A binder at this site on a Sphingobacterium response regulator has to satisfy two kinds of chemistry at once. The helices and adjoining loops present methionine, leucine, valine and phenylalanine side chains, which suit nonpolar partners, but among them lie glutamates, which are costly to bury without a hydrogen bond or an opposite charge. The binder here is a nanobody, numbered sequentially along its chain rather than by an antibody scheme. All structures and outcomes below come from a structural model and, however plausible, remain untested predictions.

Target sequence: MKKRILIIDDKPAIGQLISIYLGNDYETHTVLSAVSAMEWLHNKNTVDLIISDYSMPEMNGFEFLMLLKGNELFKHIPIIFLSGEDSTATRIKLLENGADDFILKPFNPMELRLRINKALK

Starting nanobody: QVQLVESGGGLVQAEGSLRLSCLVSGDLGSNDILGWYRQAPGKQREFVARISGDGSTYYADSVRGRFTISKDNSKKTLYLQMGSLQPEDTAVYYCRLISIGLYWGQGTQVTVSS

Predicted structure:
């Protein structure tokens, strides 16, 4: 069975682009907010990896990370952040608190695929 | 188990003020997020404001500058101070907790007359 990837980005075009790029090898589901992601996960949906934007209006990526890692049901799901912000402090903060990777936007689709494969191992 | 109980709703004249409260029964985690949502008749429920565990706040554009979200951790109470109220603010207002679980309150009606 294909691995399942949850994609979180408040810009629908970004989520759609990632989903199209990955759709041959992965099952993808896209939501527009971290709150919607939490609702989807609590609705007994399973995923093997999360790809999340950082800057989101109702709940930012760090807030989402801390809720995810504090939940026994979800803390083992690997998570990769995509961000337009080139901040070493933000990258360190996310990685220190359990994020598996951090990728700057704009991203190379081949690089994204390689980092997904690494996080899934 | 967590329960959320809103209070403070009612009828108010345009340009008036109202303060909503939400009492949280149960434990609040340090990373929990509390927020307010509202639903006007015939419309979808929409985000109003949220306050994070570290006290940071975020507001919907439609209420920024008029509404203030706050909390009192010792009283386990979330507040929404609503100022400069207009008829389009008429809605049922819901308290929400986002923690390891997801919880809604029952809602409190706010009606702003012209």
């Amino acid at each position: 069975m294909k691995k399942r990837i949850l994609i979180i980005d408040d810009k629908p075009a970004i989520g759609q682009l990632i989903s199209i790029y990955l759709g041959n090898d992965y099952e993808t589901h896209t939501v527009l907010s971290a709150v919607s992601a939490m609702e989807w996960l609590h609705n007994k949906n399973t995923v093997d990896l999360i790809i999340s934007d950082y800057s989101m209006p109702e709940m930012n990526g760090f807030e989402f990370l801390m809720l995810l890692k504090g939940n026994e049901l979800f803390k083992h799901i690997p998570i990769i952040f995509l961000s337009g912000e080139d901040s070493t402090a933000t990258r360190i903060k996310l990685l220190e608190n359990g994020a598996d990777d951090f990728i700057l936007k704009p991203f190379n689709p081949m690089e994204l695929r390689l980092r997904i494969n690494k996080a899934l191992k | 188990q967590v329960q959320l109980v809103e209070s403070g709703g009612g009828l108010v004249q345009a340009e008036g003020s109202l303060r909503l409260s939400c009492l949280v029964s149960g434990d609040l985690g340090s990373n929990d997020i509390l927020g307010w949502y509202r639903q006007a008749p015939g419309k979808q429920r929409e985000f109003v404001a949220r306050i994070s565990g570290d006290g940071s706040t975020y507001y919907a554009d439609s209420v920024r500058g008029r509404f203030t979200i706050s909390k009192d951790n010792s009283k386990k109470t979330l507040y929404l101070q609503m100022g400069s109220l207009q008829p389009e603010d008429t809605a049922v207002y819901y308290c929400r907790l986002i923690s390891i679980g997801l919880y809604w309150g029952q809602g409190t009606q706010v009606t702003v007359s012209s």

At the outset, the binder's CDR1 rests N31 on target M66 and I33 on target M59 and E63. In CDR2, R50 and S52 make polar contacts with target E63. CDR3 pairs R96 with target E39 and lays I98, I100 and L102 against the helices and an adjoining loop. Each candidate is built from the running best and compared with it.

The first candidate, I100T, is predicted to strengthen binding. This CDR3 residue keeps its backbone hydrogen bonds to target H42 and N71, while its packing against N71 disappears. Threonine retains the branched shape of isoleucine but is smaller and carries a hydroxyl, which may suit these polar neighbors better. The swap enters the running best.

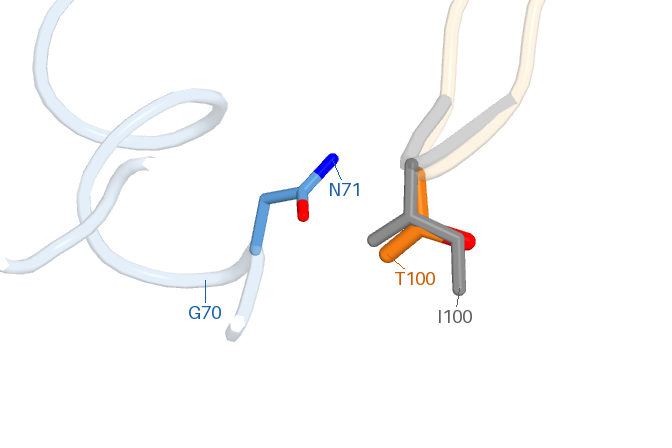
I100T beside target G70 and N71, with the old side chain in gray, the new one in orange and target residues in blue. Here and below, any dashes link polar atoms that lie close in one sampled model; only those that persist from model to model count as bonds in the text.

Y58L/I98L is predicted to bind more tightly. In CDR2, position 58 moves from target P57 to E58, and in CDR3, L98 stays on target M59 but leaves V35. Binder S52 also loses its hydrogen bond to target E63. These contacts offer no clear reason for the gain, and neither swap can be credited separately. Both are carried forward.

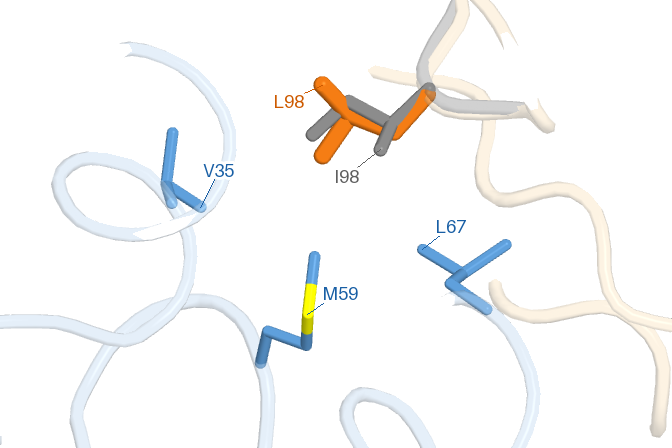
I98L with target V35, M59 and L67.

With D54S/L58N, predicted binding weakens sharply. Binder position 54, in CDR2, has no lasting contact as either residue. N58 gives up the leucine's packing on target E58 without replacing it, and framework Y37 loses its hydrogen bond to the same glutamate. A looser hold on E58 may be responsible, and the pair is discarded.

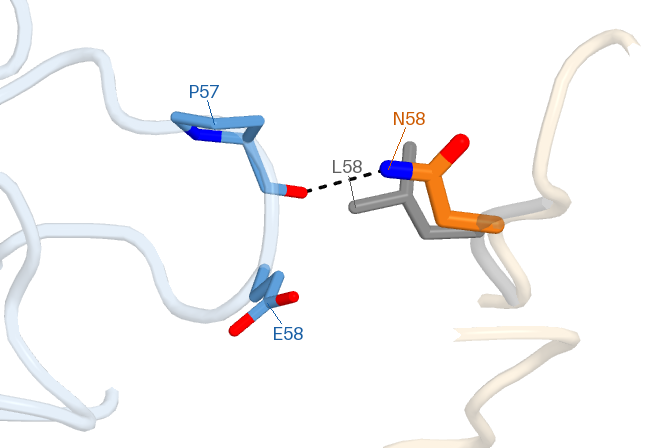
L58N near target P57 and E58.

N31F/S52N is predicted to bind far more weakly. F31 covers target E63 as well as M66, and N52 lies against target E58. The nanobody shifts, giving its R50 a salt bridge to E58 but pulling I33 off E63, and Y37 and F47 off E58. The new contacts apparently fail to repay those losses, so the running best stands.

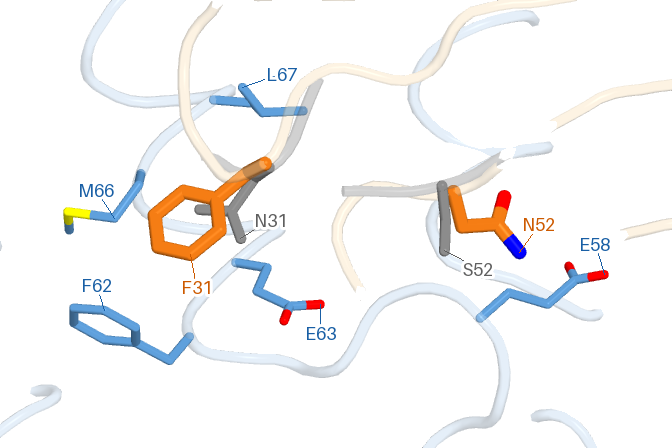
N31F/S52N with target E58, F62, E63, M66 and L67, the old binder laid onto the new pose.

L28I/S52N brings a large predicted weakening of binding, and the model cannot place the nanobody reliably. Before the swaps, L28 in CDR1 has no steady contact and S52 only grazes target E63, so no important lost contact explains the result. Neither swap is kept.

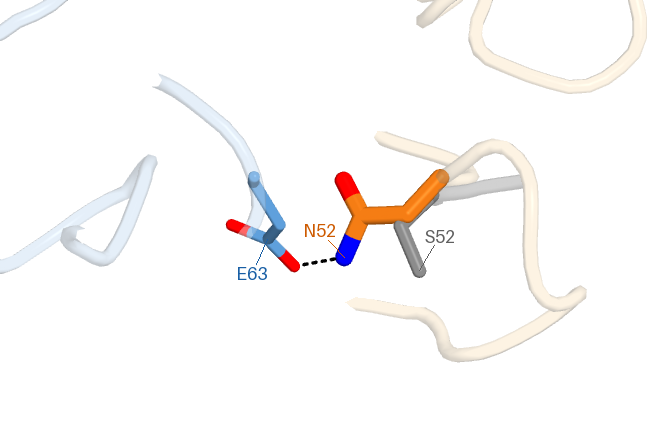
S52N near target E63.

S52N alone is also predicted to bind much more weakly, again without a dependable pose. This swap is therefore enough to upset the present running best, and it may account for the two preceding losses. The longer amide may be hard to accommodate near target E63 with CDR2 as it stands.

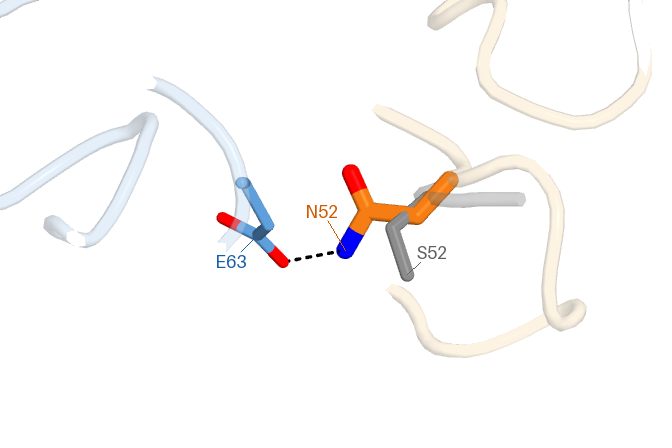
The single swap S52N beside target E63.

N31F alone leaves predicted binding essentially unchanged. The ring keeps the contact with target M66 and extends to target F62, a chemically reasonable match that brings no net benefit here. The running best retains N31.

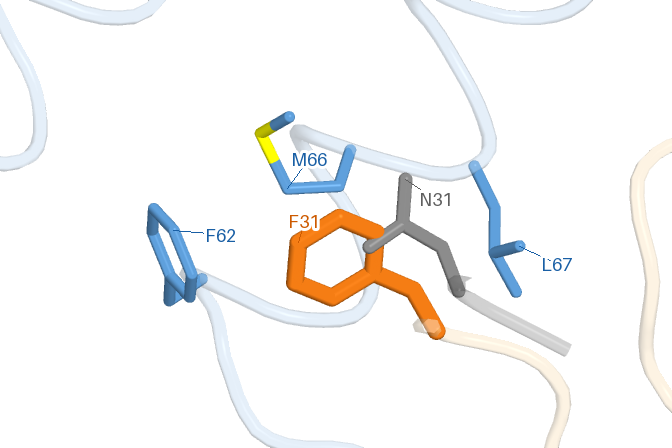
N31F with target F62, M66 and L67.

The candidate S52N/D54S is predicted to strengthen binding. N52 now forms a hydrogen bond to target E63, which the serine scarcely reached, while S54 makes no steady contact. Since S52N alone is harmful in the same background, the change at 54 is what makes the asparagine acceptable. Removing a negative charge near an acidic surface could help, as could a change in loop shape. Both swaps join the running best.

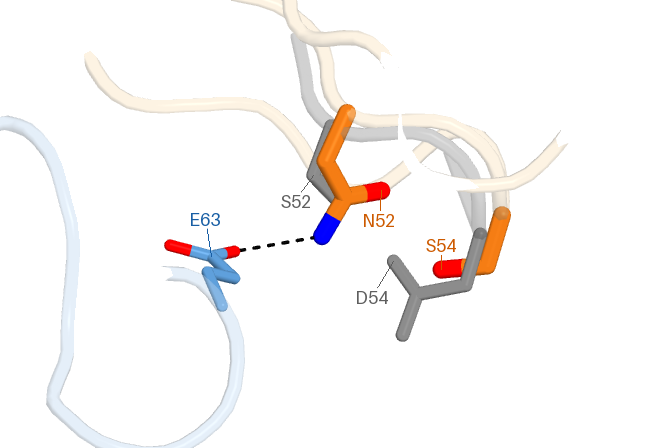
S52N/D54S with target E63.

For R50Y/L58F, the prediction is much weaker binding, with no trustworthy pose. Binder R50 had supplied a salt bridge to target E63 and a hydrogen bond to the backbone of target E58, against which L58 packed. Tyrosine cannot replace the charge, and two rings may crowd this region, though their effects cannot be separated. The candidate is set aside.

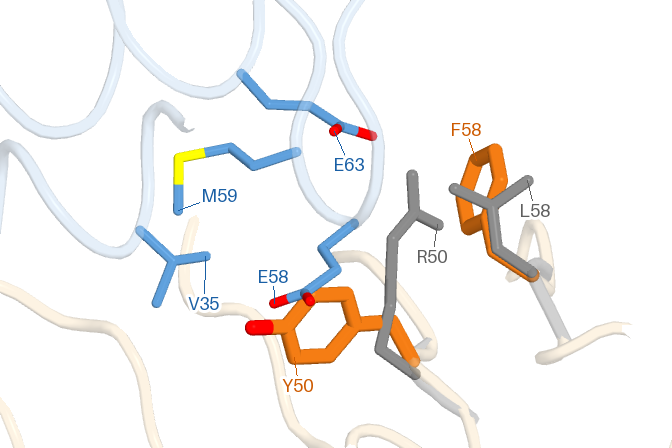
R50Y/L58F laid onto the earlier design's pose, with target V35, E58, M59 and E63.

L58T/T100R is predicted to weaken binding greatly. T58 leaves target E58 and only brushes P57, while R100 leans on target H42 but lacks the threonine's backbone hydrogen bonds to H42 and N71. Binder L98 and L102 also lose target M59 and M38, respectively, despite new CDR3 contacts with V35 and L67. The long arginine may unseat the loop, but either swap could contribute, and both are dropped.

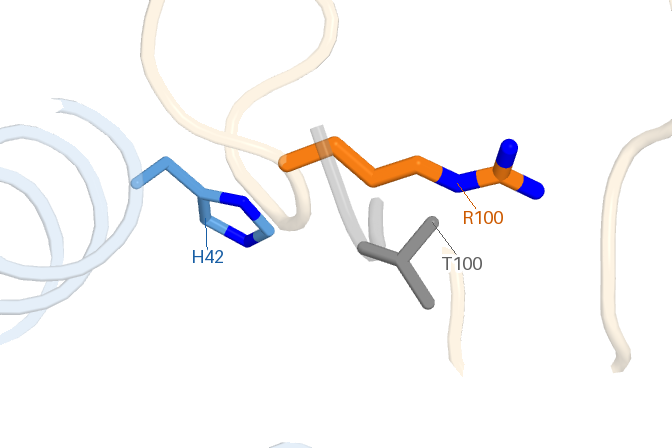
T100R with target H42, the old binder laid onto the new pose.

Predicted binding is far weaker with G101N/L102W, both in CDR3. N101 gains a hydrogen bond and packing with target H42, while W102 keeps target E39 and H42 but loses M38. The tryptophan may fit the helix poorly, or the loop may need the flexibility of glycine. The added hydrogen bond does not compensate, and the running best is unchanged.

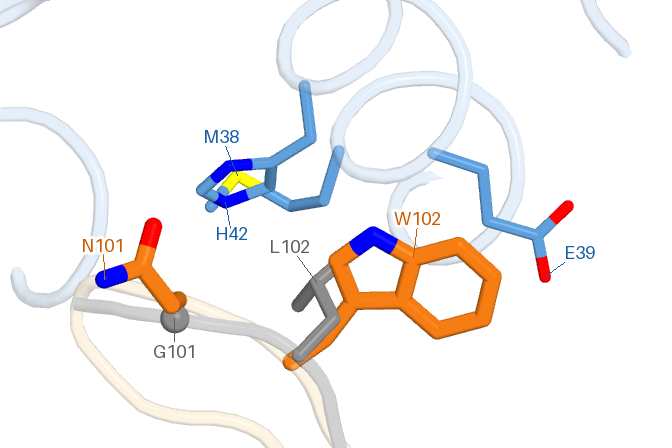
G101N/L102W with target M38, E39 and H42.

N52K/G101Y is predicted to bind much more weakly, and no reliable pose emerges. The swaps remove the asparagine that bonds to target E63 and put a large ring where glycine just reached target H42. Lysine might seem a natural partner for glutamate, but its length, or the tyrosine's bulk, may prevent a fit. Neither is retained.

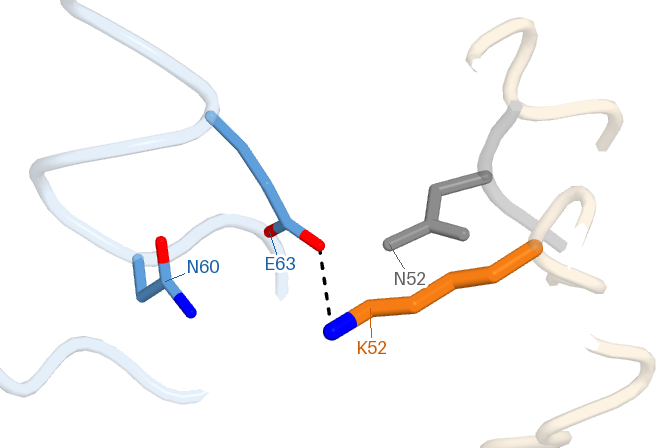
N52K near target N60 and E63.

N52Q is predicted to weaken binding severely, likewise leaving the pose uncertain. Glutamine offers the same amide as the asparagine that bonds to target E63, only one carbon farther out. This suggests that reach matters at binder position 52 as well as chemistry, and N52 stays.

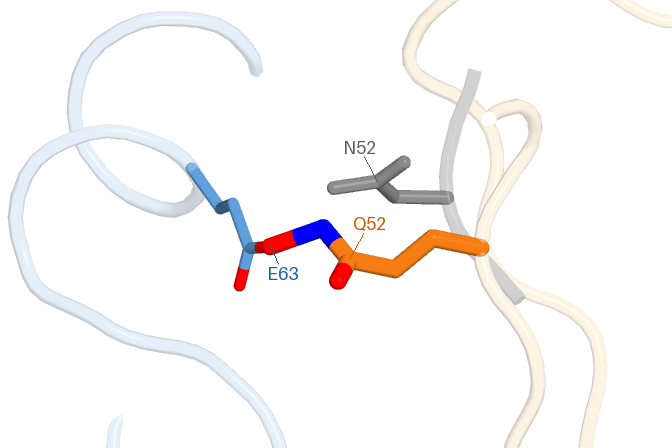
N52Q beside target E63.

N31F/L58N is predicted to bind more tightly. F31 spreads across target F62, E63, M66 and L67, and N58 replaces packing on target E58 with a hydrogen bond. The nanobody shifts, so that its R50 forms a salt bridge with E58 and touches V35, while I33 leaves E63 and Y37 and F47 leave E58. A similar shift accompanied the loss with N31F/S52N, but here N58 gives the glutamate another polar partner, which may help. Neither swap was part of a gain earlier, so the benefit seems to depend on their pairing or on the revised CDR2. Both are carried forward.

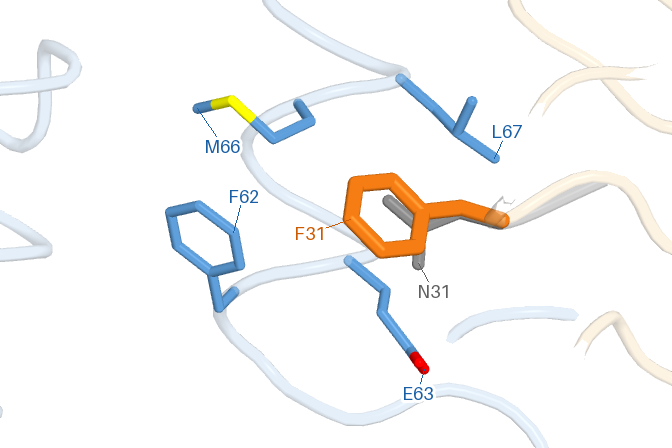
N31F with target F62, E63, M66 and L67, the old binder laid onto the new pose.

Reverting with L98I is predicted to weaken binding. Leucine reaches target V35, M38 and M59, whereas isoleucine holds only V35. Binder L102 picks up M38 and E39, but F31 slips off L67. In this pose, branching farther from the backbone appears to fill the nonpolar patch better, and L98 remains.

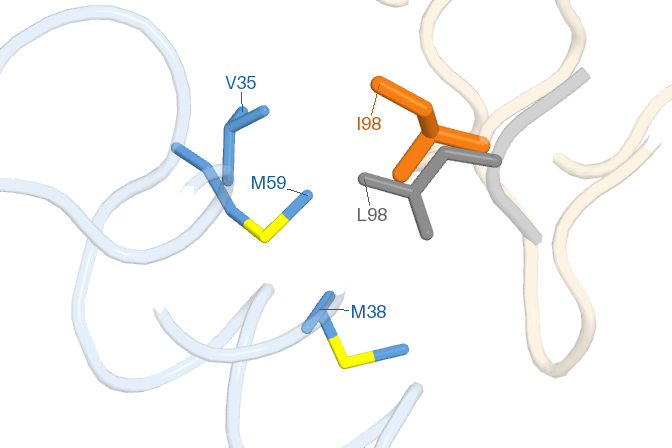
L98I with target V35, M38 and M59.

With N58Y/T100I, the nanobody is predicted to bind far more weakly. Y58 packs on target E58 and bonds to its backbone, replacing the asparagine's hydrogen bond. I100 keeps target G70 and N71 but loses L67, as does F31. Both changes may contribute, and the cost of isoleucine would agree with the earlier single swap at 100. The pair is rejected.

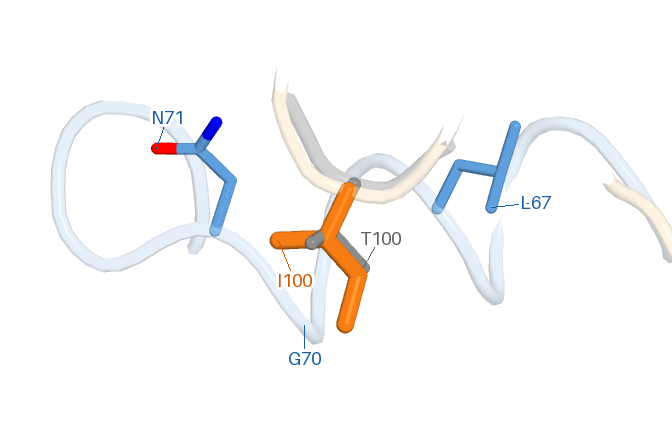
T100I with target L67, G70 and N71.

The best design overall carries N31F/S52N/D54S/Y58N/I98L/I100T. It is predicted to bind far more tightly than the starting nanobody, and its interface is modelled with confidence.

Final nanobody: QVQLVESGGGLVQAEGSLRLSCLVSGDLGSFDILGWYRQAPGKQREFVARINGSGSTNYADSVRGRFTISKDNSKKTLYLQMGSLQPEDTAVYYCRLLSTGLYWGQGTQVTVSS

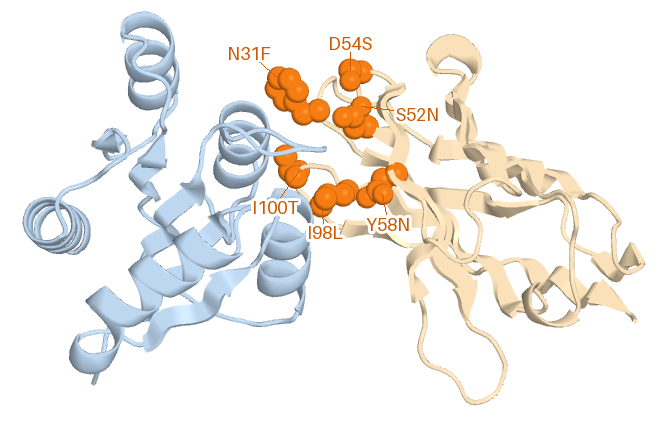
The final complex, with the target in pale blue, the binder in pale orange and side chains that differ from the start as orange spheres.

For this target, the predictions favor nonpolar side chains on the hydrophobic patches and well-placed polar partners for the glutamates. In the final pose, binder F31 covers the helix bearing target F62, M66 and L67, I33 rests on M59, and leucine at 98 spans V35, M38 and M59. Target E58 is held by the charge of binder R50, the amide of N58 and a bond from N52 to its backbone, while target E39 pairs with binder R96 and Y37. Near target L67, G70 and N71, binder position 100 does best with a small, polar threonine, and L102 lies against target H42.

The predictions disfavor asparagine at 52 while aspartate remains at 54, longer side chains at 52, and isoleucine at 98 in the final pose. Candidates that replace R50, put arginine at 100 or enlarge G101 and L102 also fare poorly, although these swaps appear only in pairs. Positions 31, 52, 54 and 58 are best judged together, because the same swap can accompany a predicted gain or loss depending on the residues around it.